# Side-chain replacements in a nanobody against a Chitinivorax anti-anti-sigma factor

Target, an anti-anti-sigma factor from Chitinivorax: MQIRTERSDRKMKLILAGYFTFDAYREFKNQYTPLLESGDFSELEIDLGQVEYLDSSALGMLLLLRERMDNKPVVLSNAQGTVKQVLEVANFHHLFTMR

Starting nanobody, numbered sequentially along the chain: QVQLVESGGGLVQPGGSLRLSCAASRSFSFFYNMGWYRQAPGKERESVASHDFLGDTEYADSVKGRFTISRDNAKNTVYLQMNSLKPEDTAVYYCTTKDFLERGDSWGQGTQVTVSS

This is the structural model for those sequences.
């Protein structure tokens, strides 16, 4: 899986591409941890538009991230096809802002 | 409601070892963390070690290289192997869990660890 970071003002975006599975855990955590420590942003967006597949490990990674974000919003954006369906079946629209 | 039972505490000489165990009364959902906190007399409770449900572990700087957290999901048990114990490690050690799909954190009653000659 590839991860790109974009910053616009106080909004941070992680753009994920490929297979969002357990193999991505260390890189995903390493990418967002410095953002959490800085504290100079108002929301974190996870762009799923280029994610082809995710599994239960990916759902877990998003849950761990949400816990670390405390009260700051985590946005899941651009989920397509099966990825969107898995997120909806898991009721992630109740836990995250989805757009 | 989950009940957590710690065991393995006791009195040990400096440089000694203890292994703490914490057994849960039931299975958790897949998405749960387990960990150890400690509280010494007159101090705040502090995180010692944690084991997330994806297998990542974290340790307090004061115990790195000396303590090892592990878990056995089949037994719903977490362990803390404590080596090279120091008097500063004297505290009540608490097992904790957090289930990300079910409500509420769970805490054990604690087990005393005393490191002295």
């Amino acid at each position: 899986m590839q991860i790109r970071t974009e910053r616009s003002d106080r909004k941070m975006k992680l753009i994920l591409a490929g297979y969002f599975t357990f193999d991505a855990y260390r890189e995903f955590k390493n990418q967002y941890t410095p953002l959490l420590e800085s504290g100079d942003f108002s929301e974190l967006e996870i762009d799923l538009g280029q994610v082809e597949y995710l599994d239960s490990s990916a759902l877990g990674m998003l849950l761990l991230l949400r816990e670390r974000m405390d009260n700051k919003p985590v946005v899941l954006s651009n989920a397509q096809g099966t990825v969107k369906q898995v997120l909806e079946v898991a009721n992630f629209h109740h836990l995250f802002t989805m757009r | 409601q989950v009940q957590l039972v710690e065991s393995g505490g006791g009195l040990v000489q400096p440089g000694g070892s203890l292994r703490l165990s914490c057994a849960a009364s039931r299975s958790f959902s897949f998405f749960y963390n387990m960990g150890w906190y400690r509280q010494a007399p007159g101090k705040e409770r502090e995180s010692v070690a944690s084991h997330d449900f994806l297998g990542d572990t974290e340790y307090a700087d004061s115990v790195k290289g000396r303590f090892t957290i592990s878990r056995d999901n089949a037994k719903n048990t977490v362990y803390l192997q404590m080596n090279s114990l120091k008097p500063e490690d004297t505290a009540v050690y608490y097992c904790t869990t957090k289930d990300f799909l079910e409500r509420g954190d769970s805490w054990g009653q604690g087990t005393q660890v005393t490191v002295s000659s």

All structures and binding effects described here were predicted from computer models of the interface, and none was measured.

## D to V at position 52, L to T at 54, E to K at 58

The first variant made three replacements in CDR2 of the nanobody. The starting design had no reliable placement on the target, so the old residues' contacts were unknown. Together, the replacements likely disfavored complex formation. The variant could not be placed reliably either, leaving the decline unexplained, and the starting design remained the parent sequence.

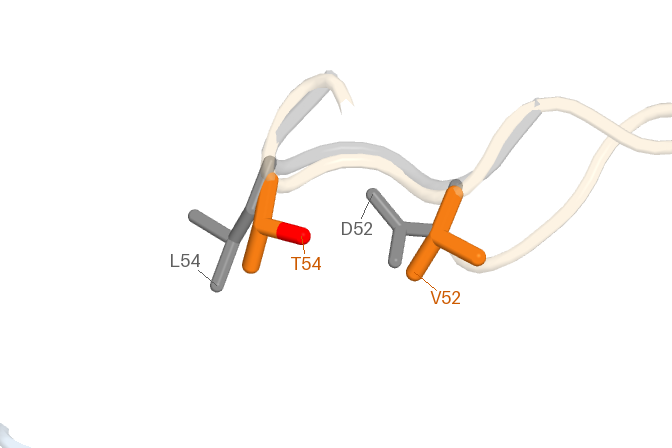
Positions 52 (D to V) and 54 (L to T), with the old binder laid onto the new pose, old side chains gray and new ones orange; target residues, blue in close-ups, are too distant to appear. Throughout, dashed lines are the polar contacts of just the one model drawn; only those that persist from model to model count as bonds in the text.

## F to I at position 53, D to N at 56, K to R at 98

This variant removed an aromatic ring and a negative charge from CDR2 and exchanged one basic residue for another in CDR3. None of the old residues had known partners. The combination lowered predicted affinity. No dependable binding mode emerged to show why, and the replacements were dropped.

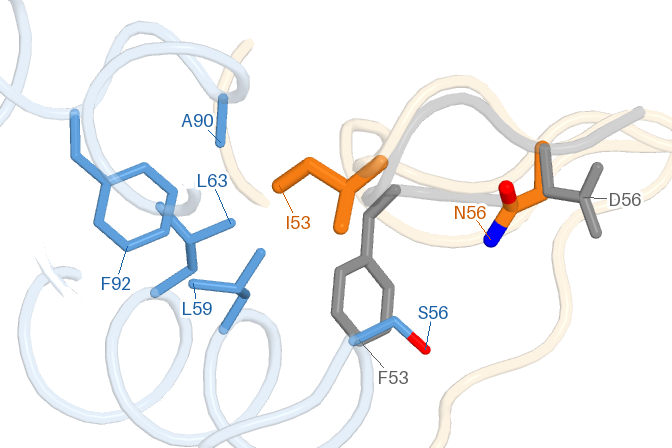
Positions 53 (F to I) and 56 (D to N), with the old binder laid onto the new pose beside target S56, L59, L63, A90 and F92.

## R to G at position 103

Binder R103, a CDR3 residue with no established contacts, lost its entire side chain. Predicted affinity showed no real departure from the parent sequence, which was kept. With both poses uncertain, this said little about the arginine's role in a well-defined interface.

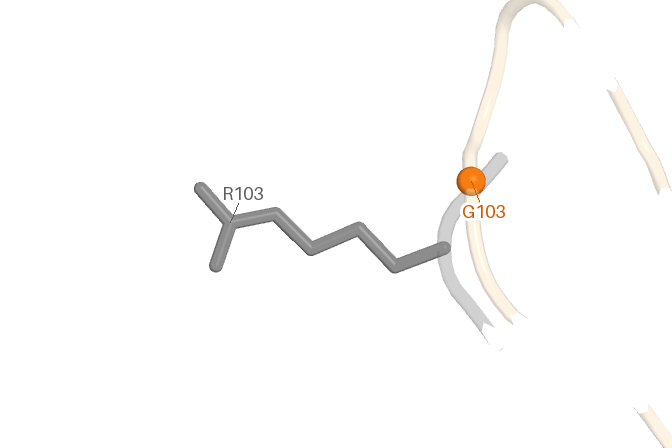
R to G at position 103, with no target residue near enough to draw.

## F to M at position 53

A flexible methionine took the place of the ring of binder F53, whose partners were unknown. The variant was predicted to be a worse binder than the parent sequence and was set aside. Its position on the target stayed unresolved, so no contact could account for the loss.

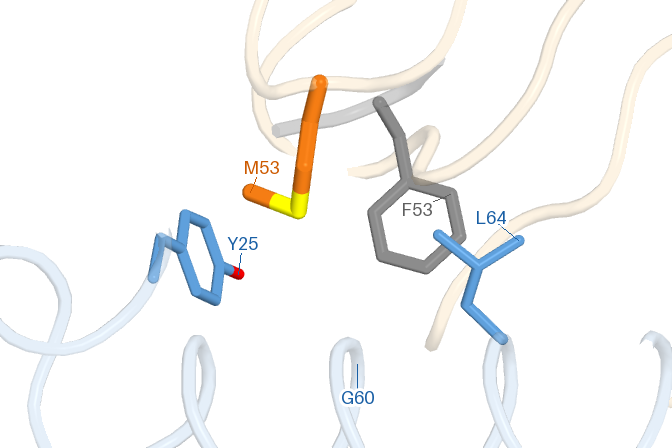
F to M at position 53, with target Y25, G60 and L64.

## N to V at position 33, D to Y at 52, E to Q at 58

These replacements made a CDR1 position hydrophobic and removed two acids from CDR2, all at sites without defined contacts. They likely disfavored complex formation and were not kept. The model again gave no trustworthy pose from which to infer a cause.

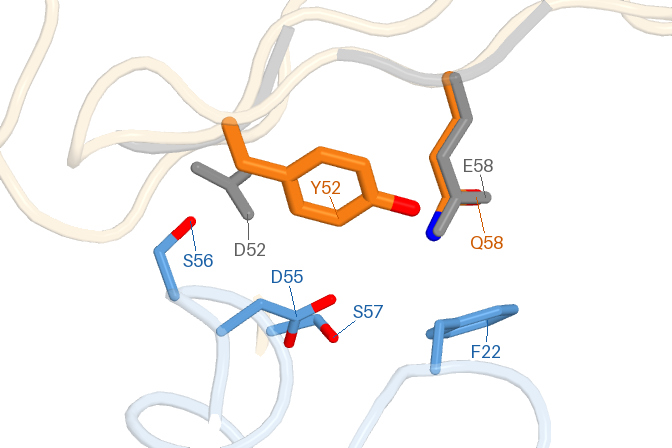
Positions 52 (D to Y) and 58 (E to Q), with the old binder laid onto the new pose beside target F22, D55, S56 and S57.

## D to K at position 52, L to N at 54, D to Y at 56

Within the still unplaced CDR2, this variant reversed one charge, made the leucine polar and turned a second acid into an aromatic residue. The effect was to lower expected affinity. Its geometry was too uncertain to interpret, and the parent sequence stood.

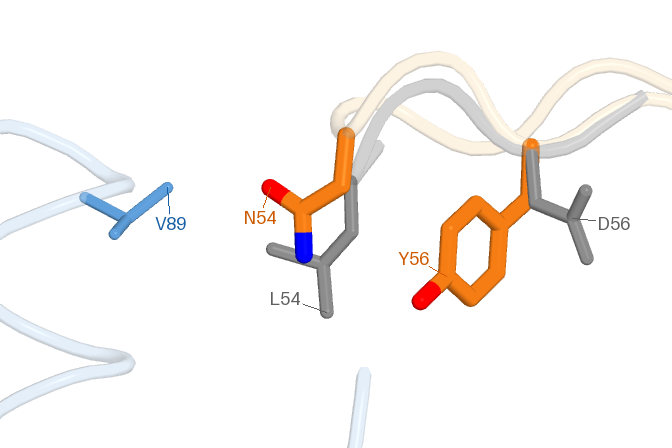
Positions 54 (L to N) and 56 (D to Y), with the old binder laid onto the new pose beside target V89.

## F to M at position 53, L to F at 54, D to E at 56

Here the aromatic ring moved one position along CDR2, methionine took its former place, and the acid at 56 grew by one methylene. The old residues had no assignable contacts. Predicted affinity showed a large improvement, and this variant became the parent sequence.

The nanobody now had a well-defined pose. Binder F54 lay against target F22, Y25, S57, M61 and L64, binder M53 rested on target G60, and binder E56 formed a salt bridge with target K29. A broad phenyl ring plausibly suited this largely hydrophobic patch, while the longer acid could reach the lysine. Methionine at 53 had been unfavorable alone, so the gain probably needed one or both of the other replacements.

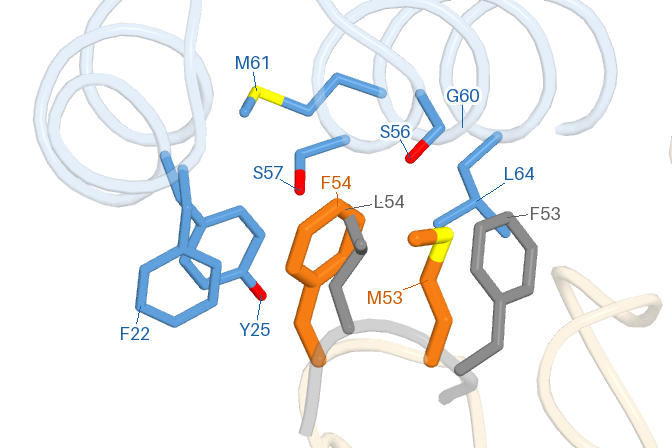
Positions 53 (F to M) and 54 (L to F), with target F22, Y25, S57, G60, M61 and L64.

## E to D at position 58

Binder E58, which formed a salt bridge with target R68, was shortened without changing its charge. The variant was predicted to be about as good a binder as the parent sequence, and E58 stayed. D58 made no persistent target contact, suggesting that the bridge contributed little, as is common for ion pairs that compete with water.

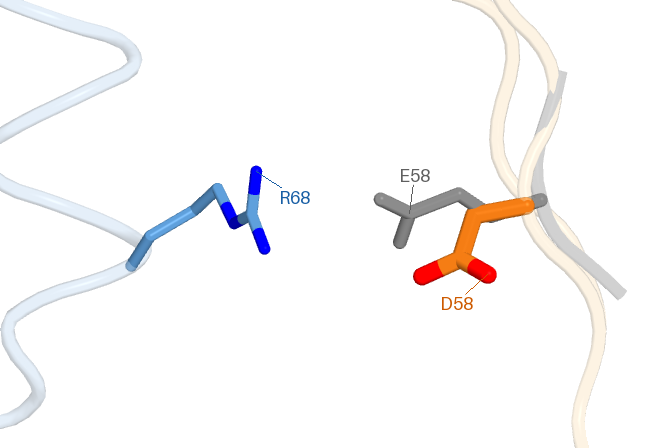
E to D at position 58, with target R68.

## F to N at position 54, R to P at 103

Binder F54 covered the patch around target Y25 and M61, while binder R103 leaned on target H94. Replacing them with asparagine and proline likely disfavored complex formation strongly, and neither was retained. The defined pose disappeared. A small amide would be a poor substitute for a ring on a hydrophobic surface, although proline could also have distorted CDR3.

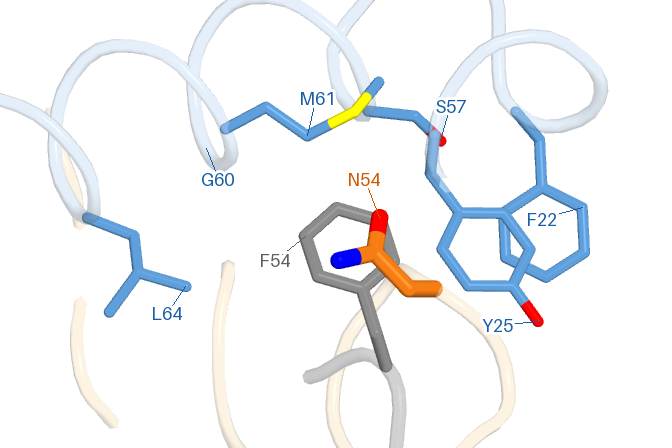
F to N at position 54, with target F22, Y25, S57, G60, M61 and L64.

## F to L at position 100

In CDR3, binder F100 touched target L59, G60 and L63. Replacing it with leucine greatly raised predicted affinity, and the variant became the parent sequence.

L100 kept only the contact with target L59, but neighboring binder L101 now reached target A90. The smaller side chain may have let the loop settle more favorably against the target helices. A residue could therefore touch less of the target while improving the design as a whole.

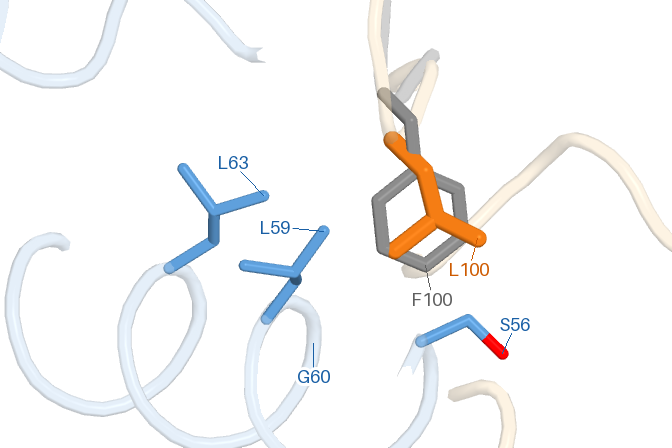
F to L at position 100, with target S56, L59, G60 and L63.

## N to S at position 33, F to L at 54, E to L at 56

Binder N33 touched target L64, binder F54 occupied the hydrophobic patch, and binder E56 paired with target K29. With all three replaced, computed affinity declined steeply from the parent sequence, which was kept.

The pose shifted. S33 had no stable partner, L54 touched target Y25, S57 and M61, and L56 lay on target F22 and Y25, while binder E58 took over the bridge to K29. Binder Y32 lost target L64, binder L101 lost target A90, and binder L100 moved from target L59 to L63. Binder R103 also approached the like-charged target R66. The new contacts apparently did not compensate for this widespread disturbance.

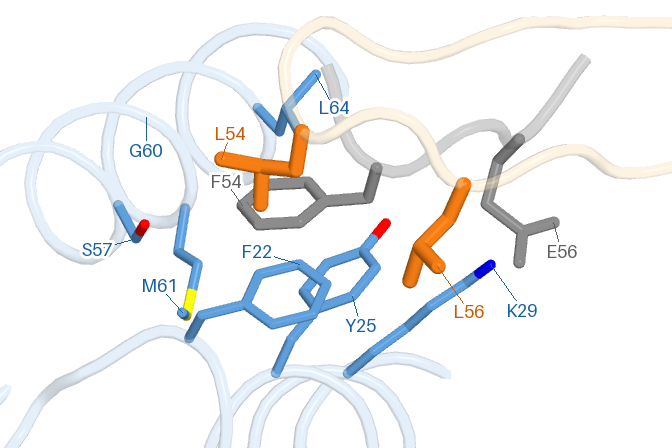
Positions 54 (F to L) and 56 (E to L), with target F22, Y25, K29, S57, M61 and L64.

## N to M at position 33, K to N at 98

Binder N33 sat against target L64, and binder K98 both lay along target E67 and formed a salt bridge with it. The doubly replaced variant was modelled as a far worse binder than the parent sequence and was discarded.

M33 still touched target L64, but N98 only grazed target E67. Binder D105 now sat near that same acid, and binder L101 lost target A90. Trading an attractive charge pair for a repulsive one was a plausible cause, though the methionine's effect could not be separated.

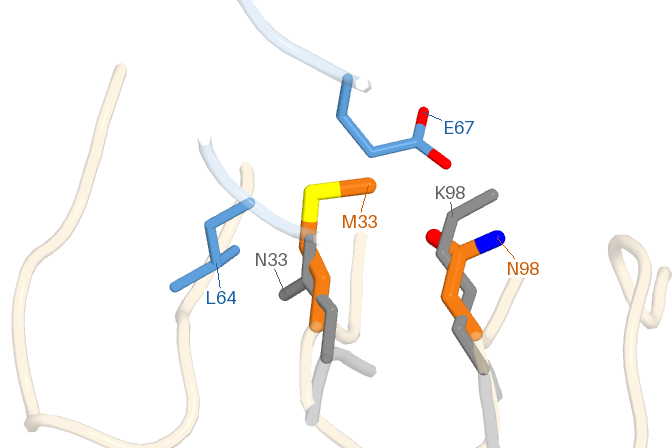
Positions 33 (N to M) and 98 (K to N), with target L64 and E67.

## E to N at position 56, L to F at 100

This variant neutralized binder E56, the partner of target K29, and restored phenylalanine where binder L100 touched target L59. The pair likely disfavored complex formation by a wide margin and was not carried forward.

No reliable pose remained. Restoring F100 undid an earlier gain, but the otherwise identical design with F100 and E56 had held a defined pose. That comparison suggested that the glutamate helped to anchor the nanobody.

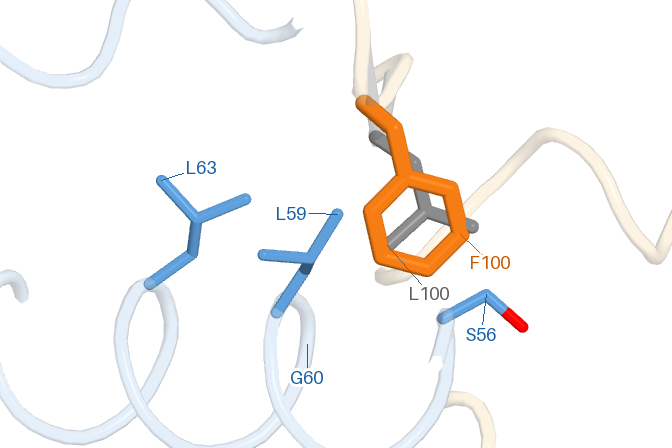
L to F at position 100, with target S56, L59, G60 and L63.

## L to I at position 101

Binder L101, which rested on target A90, was exchanged for its isomer. This sharply lowered predicted affinity, and the parent sequence was unchanged.

In a shifted pose, I101 touched target L63 instead. Binder F31 gained target G60 and L63, and binder E56 gained target Y25, but binder Y32 lost its packing against target L63 and L64 and its hydrogen bond to E67. Isoleucine branches closer to the backbone, which in this loop sequence may have repositioned CDR3 at the expense of Y32.

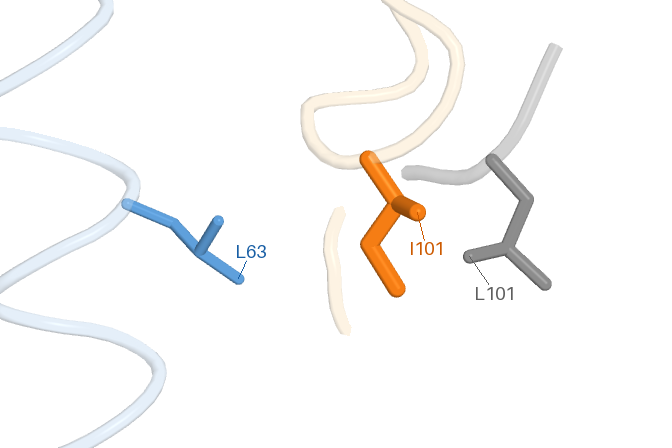
L to I at position 101, with the old binder laid onto the new pose beside target L63.

## D to G at position 52, F to Y at 54, L to F at 101

Before replacement, binder D52 touched target L64, binder F54 filled the adjoining patch, and binder L101 met target A90. Expected affinity fell far below that of the parent sequence, so the variant was dropped.

It could not be placed with confidence. A hydroxyl on the hydrophobic patch, a looser backbone at 52 or excess bulk at 101 could each have contributed.

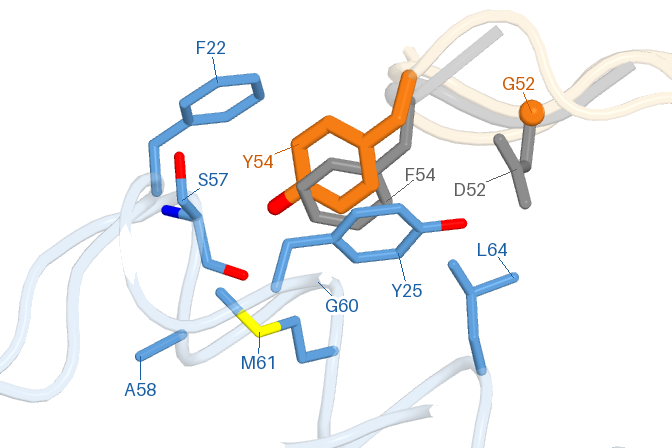
Positions 52 (D to G) and 54 (F to Y), with the variant laid onto the earlier pose beside target F22, Y25, S57, M61 and L64.

## F to L at position 54, R to L at 103

Leucine replaced both binder F54, on its usual patch, and binder R103, which in this parent sequence touched target L95. The variant was predicted to be a much worse binder and was not adopted.

L54 retained target F22, Y25, M61 and L64 but lost S57, and L103 still met target L95. Binder E56 gained target Y25, while binder L101 lost target A90. These modest changes did not fully explain so large a decline. Leucine may have touched much the same residues as the ring while filling the space less well.

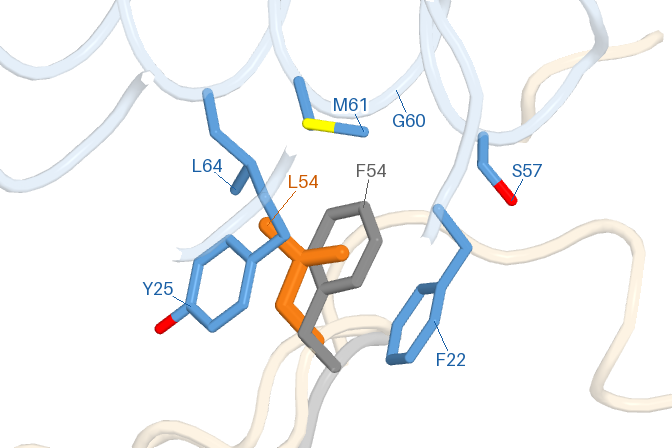
F to L at position 54, with target F22, Y25, S57, G60, M61 and L64.

## Y to H at position 32, E to L at 58, R to Y at 103

Binder Y32 lay across target L63 and L64 and hydrogen-bonded to target E67. Binder E58 had no lasting contact at this stage, and binder R103 touched target L95. The three replacements likely disfavored complex formation heavily, and the parent sequence was retained.

None of the new side chains held a contact, and binder L100 and L101 lost target L59 and A90, respectively. Histidine probably could not reproduce the tyrosine's combination of nonpolar surface and polar reach, although it was not tested alone.

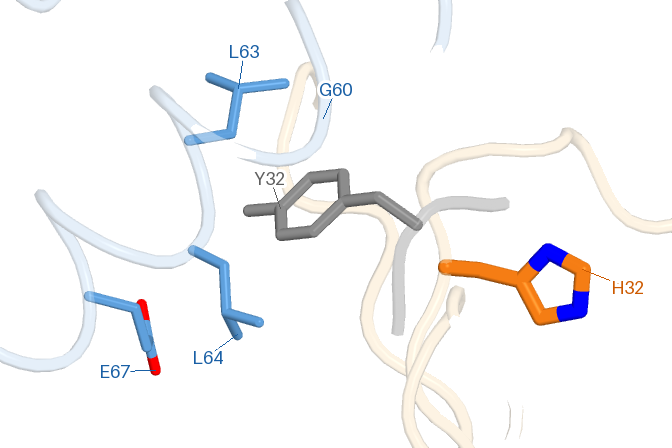
Y to H at position 32, with target G60, L63, L64 and E67.

## D to E at position 99, L to I at 101

Binder D99, which only brushed target L63, was lengthened, and binder L101, on target A90, became isoleucine. Together the replacements raised predicted affinity, and both were kept.

I101 stayed on target A90, and E99 still scarcely met target L63. Binder E102 gained a hydrogen bond between its backbone and that of target A90, along with packing and a backbone hydrogen bond to target N91. Binder R103 lost target L95. Since isoleucine alone had been strongly unfavorable, E99 evidently changed how the loop accommodated it, perhaps through backbone shape. E99 was never tried by itself.

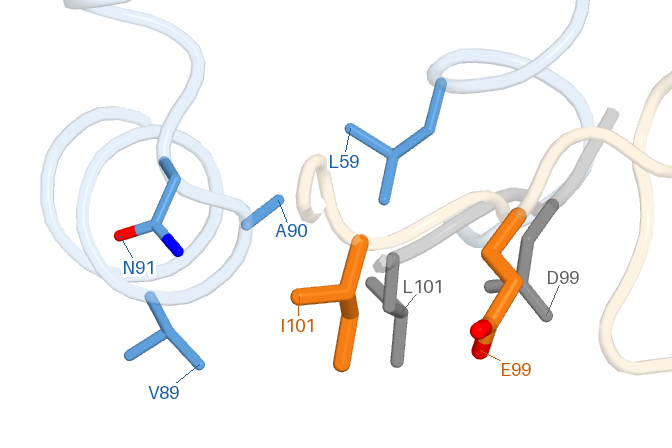
Positions 99 (D to E) and 101 (L to I), with target L59, V89, A90 and N91.

## The resulting design and what the predictions favored

The best design overall carried M53, F54, E56, E99, L100 and I101. It had a confidently modelled interface and was predicted to bind far better than the starting nanobody.

Final sequence: QVQLVESGGGLVQPGGSLRLSCAASRSFSFFYNMGWYRQAPGKERESVASHDMFGETEYADSVKGRFTISRDNAKNTVYLQMNSLKPEDTAVYYCTTKELIERGDSWGQGTQVTVSS

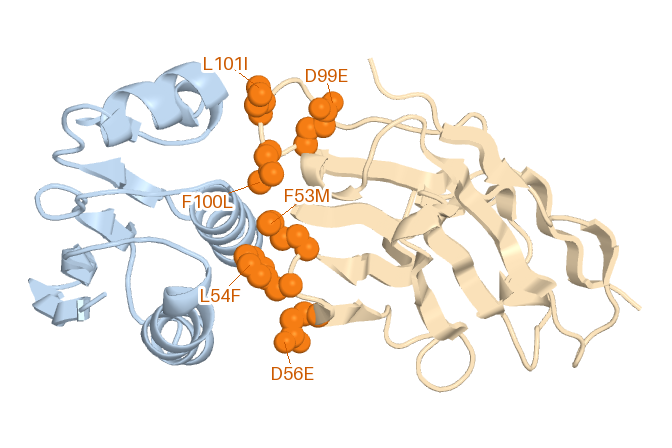
The whole final complex, with the target pale blue, the binder pale orange and side chains that differ from the start as orange spheres.

The predictions favored hydrophobic packing on the target's helices, supported by complementary charges. In CDR2, this meant phenylalanine at 54 against target F22, Y25, S57, G60, M61 and L64, and glutamate at 56 opposite target K29, with binder D52 also touching target L64. Binder E58 paired with target R68 in the final model, but that bridge had earlier appeared dispensable.

Around target E67, the favored residues were tyrosine at binder position 32 and asparagine at 33, both hydrogen-bonding to the acid while touching target L64, and lysine at 98 for the salt bridge. Further along CDR3, the models preferred leucine to phenylalanine at 100, against target L59, and favored an aliphatic residue at 101, against target A90. Isoleucine there was favorable only alongside E99, in a loop where binder E102 made backbone hydrogen bonds to target A90 and N91.

The predictions argued against leucine, asparagine or tyrosine at binder position 54, neutral residues at 56 or 98, and histidine at 32, although all were judged in combination with other replacements. They also argued for preserving the contact between binder position 101 and target A90: once it had formed, every variant that lost it was predicted to bind far worse.